# Designing a nanobody against an Actinomycetes copper-binding protein

The target is a copper-binding protein from Actinomycetes, possibly a single domain of it.

Target sequence: MALAASISMAGVVSGCGSPDSAAPEAPTGPVVQVANMAYAPATLTVTAGDTVTWNFDDRGVTHDVVGVGAAKSVLRSRLMQTGTFTYTFTEPGTYEYTCSLHPEMTGTVVVTP

Starting nanobody, numbered sequentially like the target: QVQLVESGGRLVQTGGSLRLSCAASGDTFGIELVGWFRQAPGKEREFVAAIVSENGDTYYADSVAGRFTISRDNAKNTVALQMNSLKPEDTAIYYCAAKVDPGSDYYKHYWGQGTQVTVSS

In silico complex, binder last:
């Protein structure tokens, strides 16, 4: 996660010793939202070489991203309530995945040459 | 094939404690994750707690965190859910579930028949 730093000085007094704060970084590539018991978009098309970011933000509900079929050895996140998981796709193909806790949650990344 | 059998569900008073057990049998070698889910009348089934077989990491729904503890006994192929400080909203059928890697392209998910927990005021 990276966002260009925004500088703010904390405190009017000795708080001038506060560290410079970097703003949270925004994803620069395609993003899949993990929210509302779903992956959105459910099917994402990218080009080989793209890095995909899954953003976990379902009000504290735990999910993951685990590949199935051709993707079984490819996609494997931890169980997460918040944060991001990233993967860079170098090979064209269709990459299906699901949630370990919610098998009905499914997603697909289609990678074009 | 994996068979899961829950036990321990019963009527308890608000503030009480209860321990559920899930016994696994059959081809248990490929179990990667064991979890507890619950379903109250008129509601969708919801996640409660899970334990990862490889490293023992545990995960909890926000509604039970700090009150419930999931644990396992590998020698007995059992997973337990210790439930403390029970509330009427914990009333539900509790299901044990397992995610299994059968060595093929897809995972298998197995469920027990459920055990009823009722918390009275």
């Amino acid at each position: 996660m990276a966002l260009a730093a925004s500088i703010s000085m904390a405190g009017v007094v000795s708080g001038c010793g506060s560290p410079d704060s970097a703003a949270p970084e925004a994803p620069t590539g395609p993003v899949v939202q993990v929210a509302n018991m779903a992956y959105a978009p459910a099917t994402l098309t990218v080009t080989a070489g793209d890095t995909v970011t899954w953003n976990f933000d379902d009000r504290g509900v735990t999910h993951d991203v685990v590949g199935v079929g051709a993707a079984k050895s490819v996609l494997r996140s931890r169980l997460m309530q918040t944060g991001t998981f990233t993967y860079t796709f170098t090979e064209p193909g269709t990459y299906e995945y699901t949630c370990s806790l919610h098998p009905e949650m499914t997603g697909t990344v289609v990678v074009t040459p | 094939q994996v068979q899961l059998v829950e036990s321990g569900g019963r009527l308890v008073q608000t503030g009480g404690s209860l321990r559920l057990s899930c016994a696994a049998s059959g081809d248990t070698f490929g179990i990667e994750l064991v979890g507890w889910f619950r379903q109250a009348p008129g509601k969708e089934r919801e996640f409660v707690a899970a334990i990862v077989s490889e490293n023992g990491d545990t995960y909890y729904a926000d509604s039970v965190a700090g009150r419930f503890t999931i644990s396992r006994d590998n020698a007995k192929n059992t997973v337990a859910l210790q439930m403390n400080s029970l509330k009427p909203e914990d009333t539900a059928i509790y299901y044990c579930a397992a995610k299994v890697d059968p060595g093929s392209d897809y995972y298998k998910h197995y469920w027990g028949q459920g055990t009823q927990v009722t918390v009275s005021s």

All structures and binding outcomes here are computed predictions, not measurements.

## CDR2 and its partners

What does the nanobody replacement Y59D do? The model makes this mutant far less likely to bind than the starting design, our initial reference. Y59 in CDR2 rests against target L79, but with aspartate no reliable complex emerges. A charge may be poorly tolerated beside that leucine.

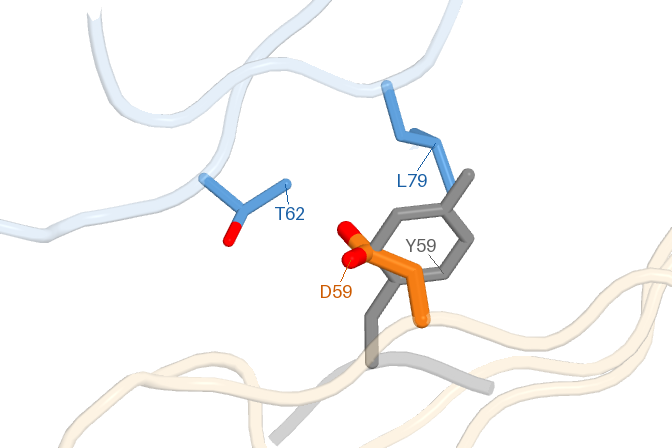
Y59D near target T62 and L79, with the old side chain gray, the new one orange and target residues blue. Dashes in these pictures mark polar contacts in a single prediction; some don't hold up in repeat predictions, and the text doesn't count them.

And Y59N? By the model, it is more likely to bind, and it becomes the reference. Asparagine keeps the L79 contact, packs against target T62, and hydrogen-bonds to T62 and target Q81. It resembles aspartate in size, so its neutral, hydrogen-donating amide probably makes the difference.

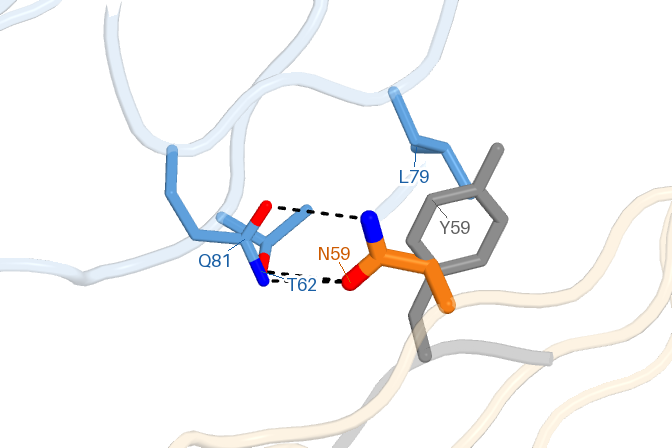
Y59N with target T62, L79 and Q81.

How does D57E+D105T fare? It is predicted to be less likely to bind. Binder position 57 keeps its salt bridge to target R78, and 105 keeps its packing and backbone hydrogen bond with target G69. The contacts do not explain the decline.

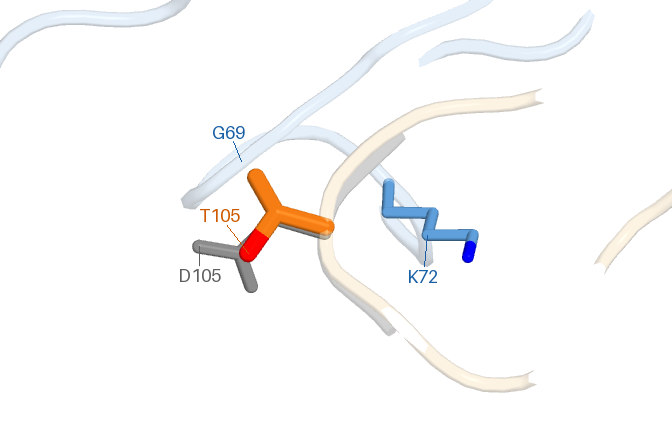
D105T with target G69 and K72.

What about D57E+P102D? This mutant is more likely to bind, by the model, and is the new reference. The R78 bridge persists, while position 102, which only grazed target K72, now has no lasting contact. Binder L33 gains packing on target L79, and binder H109 loses a hydrogen bond to the backbone of target S100. Neither replacement can be credited alone.

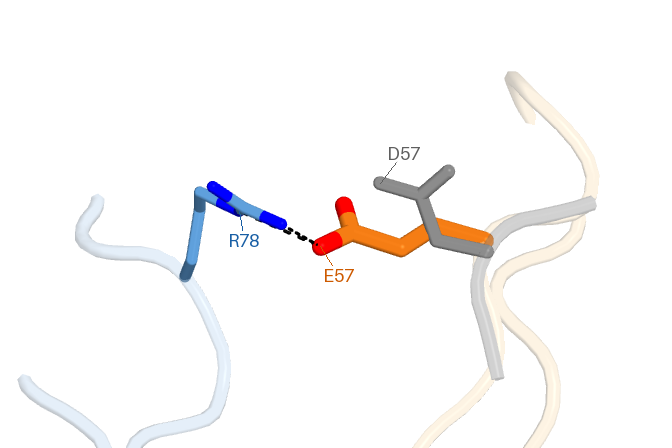
D57E with target R78.

## CDR3 around target K72

What follows from E57S+Y107G? The model rates it far less likely to bind. Serine gives up the R78 bridge, and glycine removes a ring lying against target V66, V68 and K72. Binder E32 also switches its salt bridge from target R76 to K72, and binder K99 loses its hydrogen bond to target S100. Losing a charge pair and a hydrophobic contact together plausibly unsettles the interface.

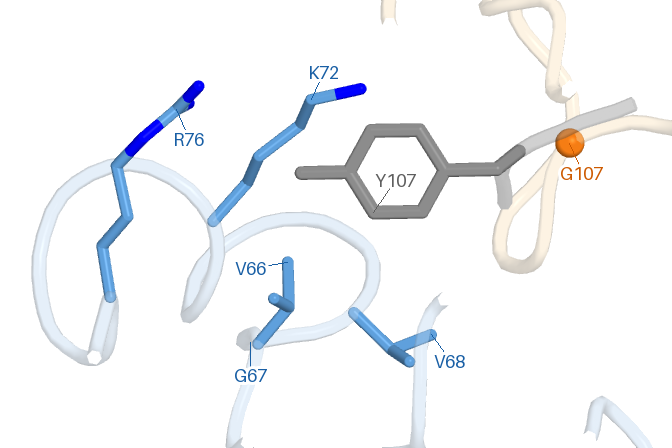
Y107G with target V66, G67, V68, K72 and R76.

Does S104G matter? It is about as likely to bind, by the model, and the reference stays. Binder L33 slips off target L79, but position 104 still hydrogen-bonds to target K72 through its backbone, which needs no serine side chain.

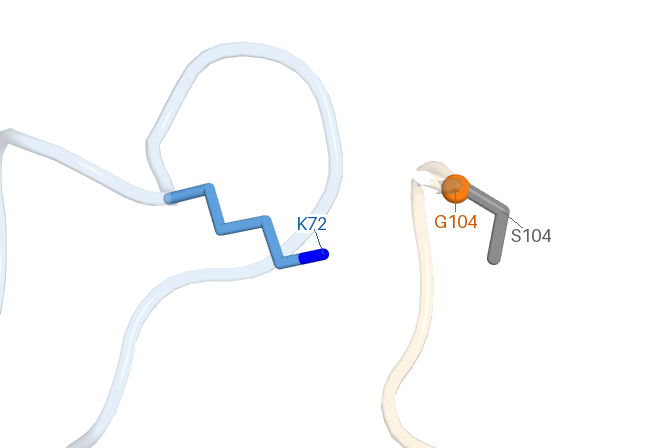
S104G with target K72.

Where does N59M+G103D land? It comes out less likely to bind in the model. Methionine packs on target T62, L79 and Q81 but loses asparagine's hydrogen bonds to T62, Q81 and the L79 backbone. Position 103 only brushes target K72 either way, so the lost bonds are a plausible, though unproven, cause.

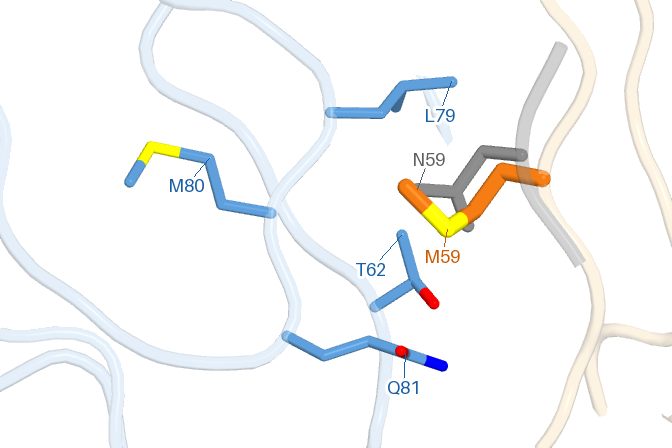
N59M with target T62, L79, M80 and Q81.

How about G103L+Y107T? The prediction is that it is far less likely to bind, with no dependable placement on the target. Threonine is probably too short to cover target V66 and V68 as tyrosine does, and leucine may restrict a loop that glycine leaves flexible.

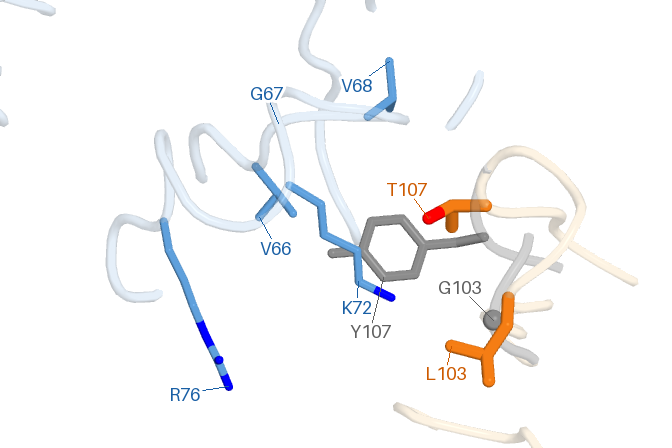
Y107T and G103L with target V66, G67, V68, K72 and R76.

What happens with D101W+G103L? By the model, the mutant is far less likely to bind. Tryptophan trades the salt bridge to target K72 for packing on V66, V68 and K72, while leucine makes no lasting contact. Binder D105 picks up a K72 bridge, but binder S104 loses its bond to K72 and Y107 leaves target V66. The added bulk may disturb the fit of CDR3.

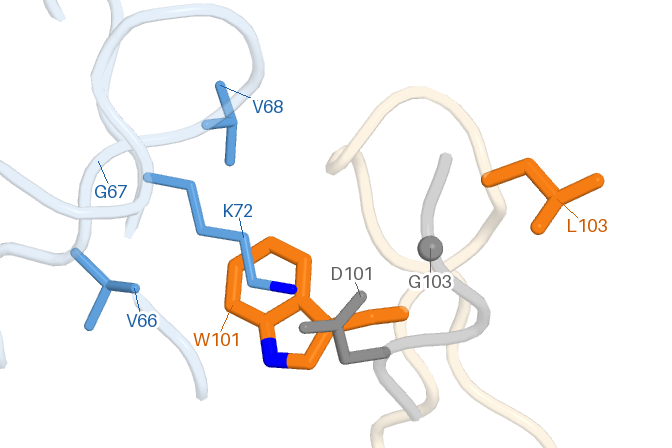
D101W and G103L with target V66, G67, V68 and K72.

## Target L79 and the surrounding surface

What is the effect of N59Y+Y107D? The model finds it far less likely to bind. Tyrosine at 59 keeps only the L79 packing, and binder Y60 loses its backbone hydrogen bond to target Q81. Aspartate at 107 forms a salt bridge with target K72 but abandons the valines, so a new charge pair apparently cannot offset these losses.

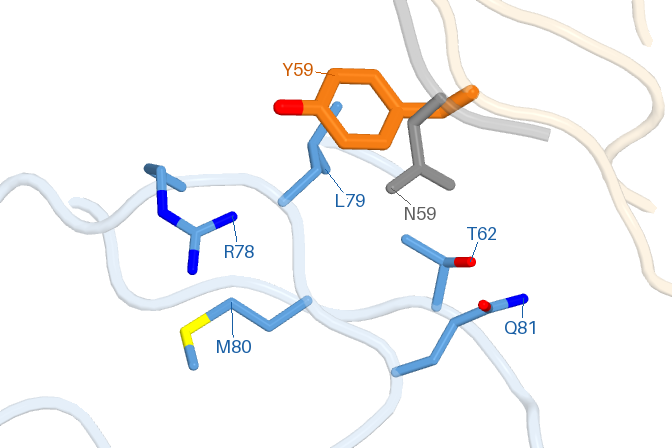
N59Y with target T62, R78, L79, M80 and Q81.

And N59Y+H109D? This one is also far less likely to bind, by the model. Tyrosine packs on target T62 and L79, but the hydrogen bonds of binder N59 and Y60 disappear. Aspartate hardly reaches target P103, whose nonpolar ring the histidine lay against. Both losses may contribute.

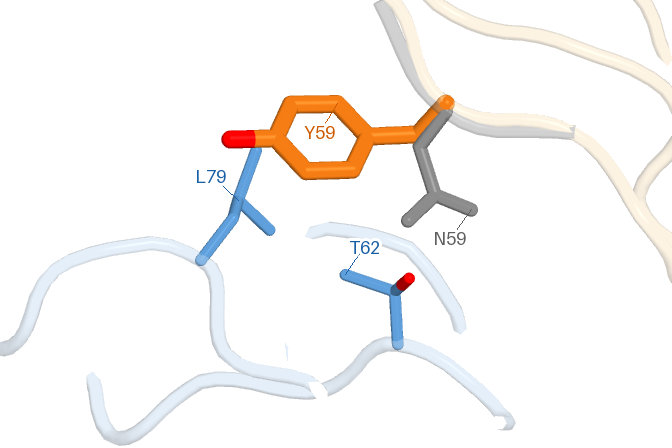
N59Y with target T62 and L79, the old binder superimposed on the new pose.

How does the interface take L33Y+A50T? The mutant is predicted to be far less likely to bind and yields no trustworthy complex. In the reference, binder L33 packs on target L79 and binder A50 just skims it. Enlarging both may crowd that leucine.

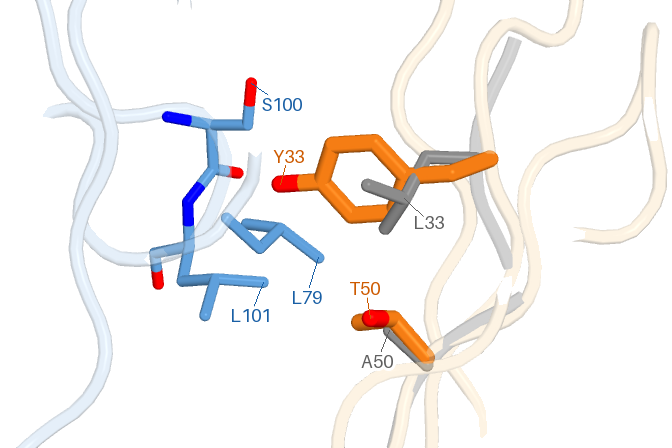
L33Y and A50T with target L79, S100 and L101, the mutant superimposed on the earlier design's pose.

What comes of N59W+D101S? In the model it is far less likely to bind. Tryptophan lies against target L79 and M80 without asparagine's hydrogen bonds, and serine reduces the salt bridge with target K72 to a hydrogen bond. Weaker polar pairing at both sites is a reasonable explanation.

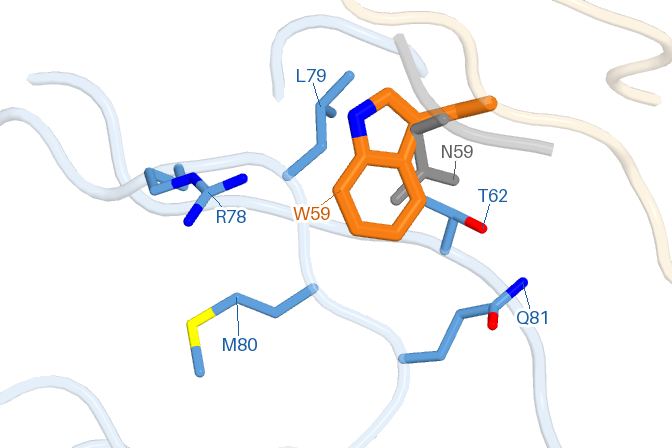
N59W with target T62, R78, L79, M80 and Q81.

## CDR3 along target V66 to G69

What does S53A+D105T bring? The model judges it more likely to bind, so it becomes the reference. Position 53 has no lasting target contact before or after, and T105 keeps the backbone bond to target G69 without packing on it. Binder D101 now also packs on target K72, while binder Y107 gains contact with target T98 and a hydrogen bond to the target G67 backbone. CDR3 may be better seated, but D105T was also in a mutant that fared worse, so its effect may depend on the surrounding sequence.

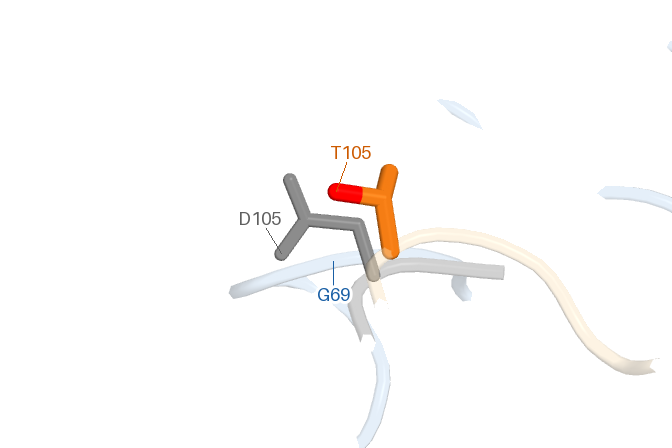
D105T with target G69.

How does S104V+Y106W compare? It is far less likely to bind, by the model. Valine loses the backbone bond to target K72. Tryptophan makes such a bond itself and packs on target V68 and T98, but lacks tyrosine's hydrogen bond to target E96. Binder E32 also leaves target R76, which pairs with binder E54 instead. The larger side chains may shift the loops.

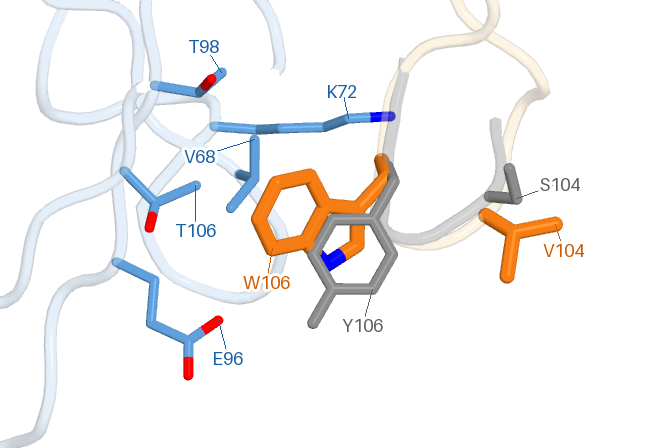
Y106W and S104V with target V68, K72, E96, T98 and T106.

What about T28I+Y107R? The model makes it far less likely to bind and settles on no reliable pose. Binder T28 has no lasting target contact in the reference, whereas Y107 touches target V66, G67, V68, K72 and T98. Arginine is the likelier cause, since it would put a positive charge on a largely nonpolar patch beside a lysine.

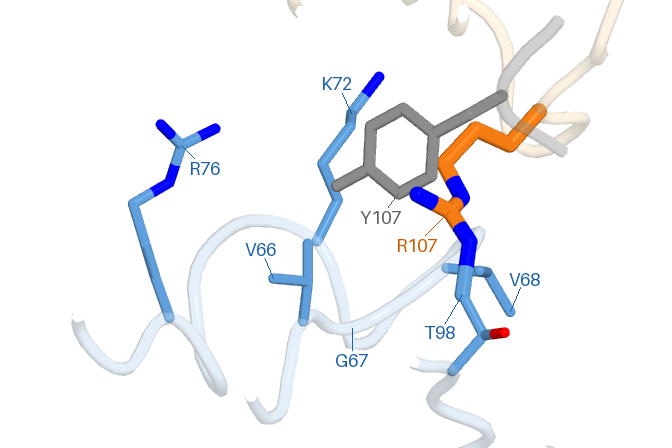
Y107R with target V66, G67, V68, K72, R76 and T98.

## The whole interface

The best design carries S53A+D57E+Y59N+P102D+D105T. By the model, it is far more likely to bind than the start, and its interface is predicted with confidence.

Its sequence: QVQLVESGGRLVQTGGSLRLSCAASGDTFGIELVGWFRQAPGKEREFVAAIVAENGETNYADSVAGRFTISRDNAKNTVALQMNSLKPEDTAIYYCAAKVDDGSTYYKHYWGQGTQVTVSS

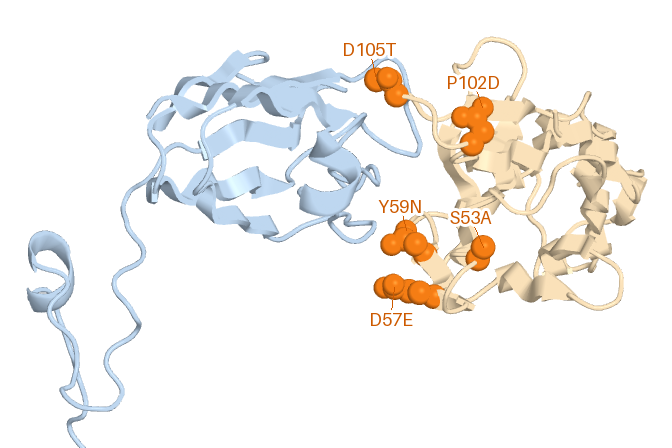
The final complex, with the target pale blue, the binder pale orange and side chains that differ from the start as orange spheres.

The predictions favor a small, neutral amide at binder position 59, hydrogen-bonding to target T62, Q81 and the L79 backbone. This is the only gain traced to a single replacement. They also favor tyrosine at 107 over target V66 and V68, and tyrosine at 106 reaching target E96. Every mutant lacking Y107 fares far worse, although each carries a second replacement.

Around these, the favored design pairs acidic side chains with the target's basic ones: binder E32 with R76, E57 with R78, and D101 with K72. Binder L33, F37, F47 and H109 pack against the target's L79, L101 and P103, and binder K99 hydrogen-bonds to target S100. Positions 104 and 105 bond through their backbones and can accept certain small side chains.

The predictions argue against aspartate or bulky residues at 59 and against small or charged residues at 107. More tentatively, since these changes come only in pairs, they disfavor extra bulk at 33, 50, 101, 103, 104 and 106.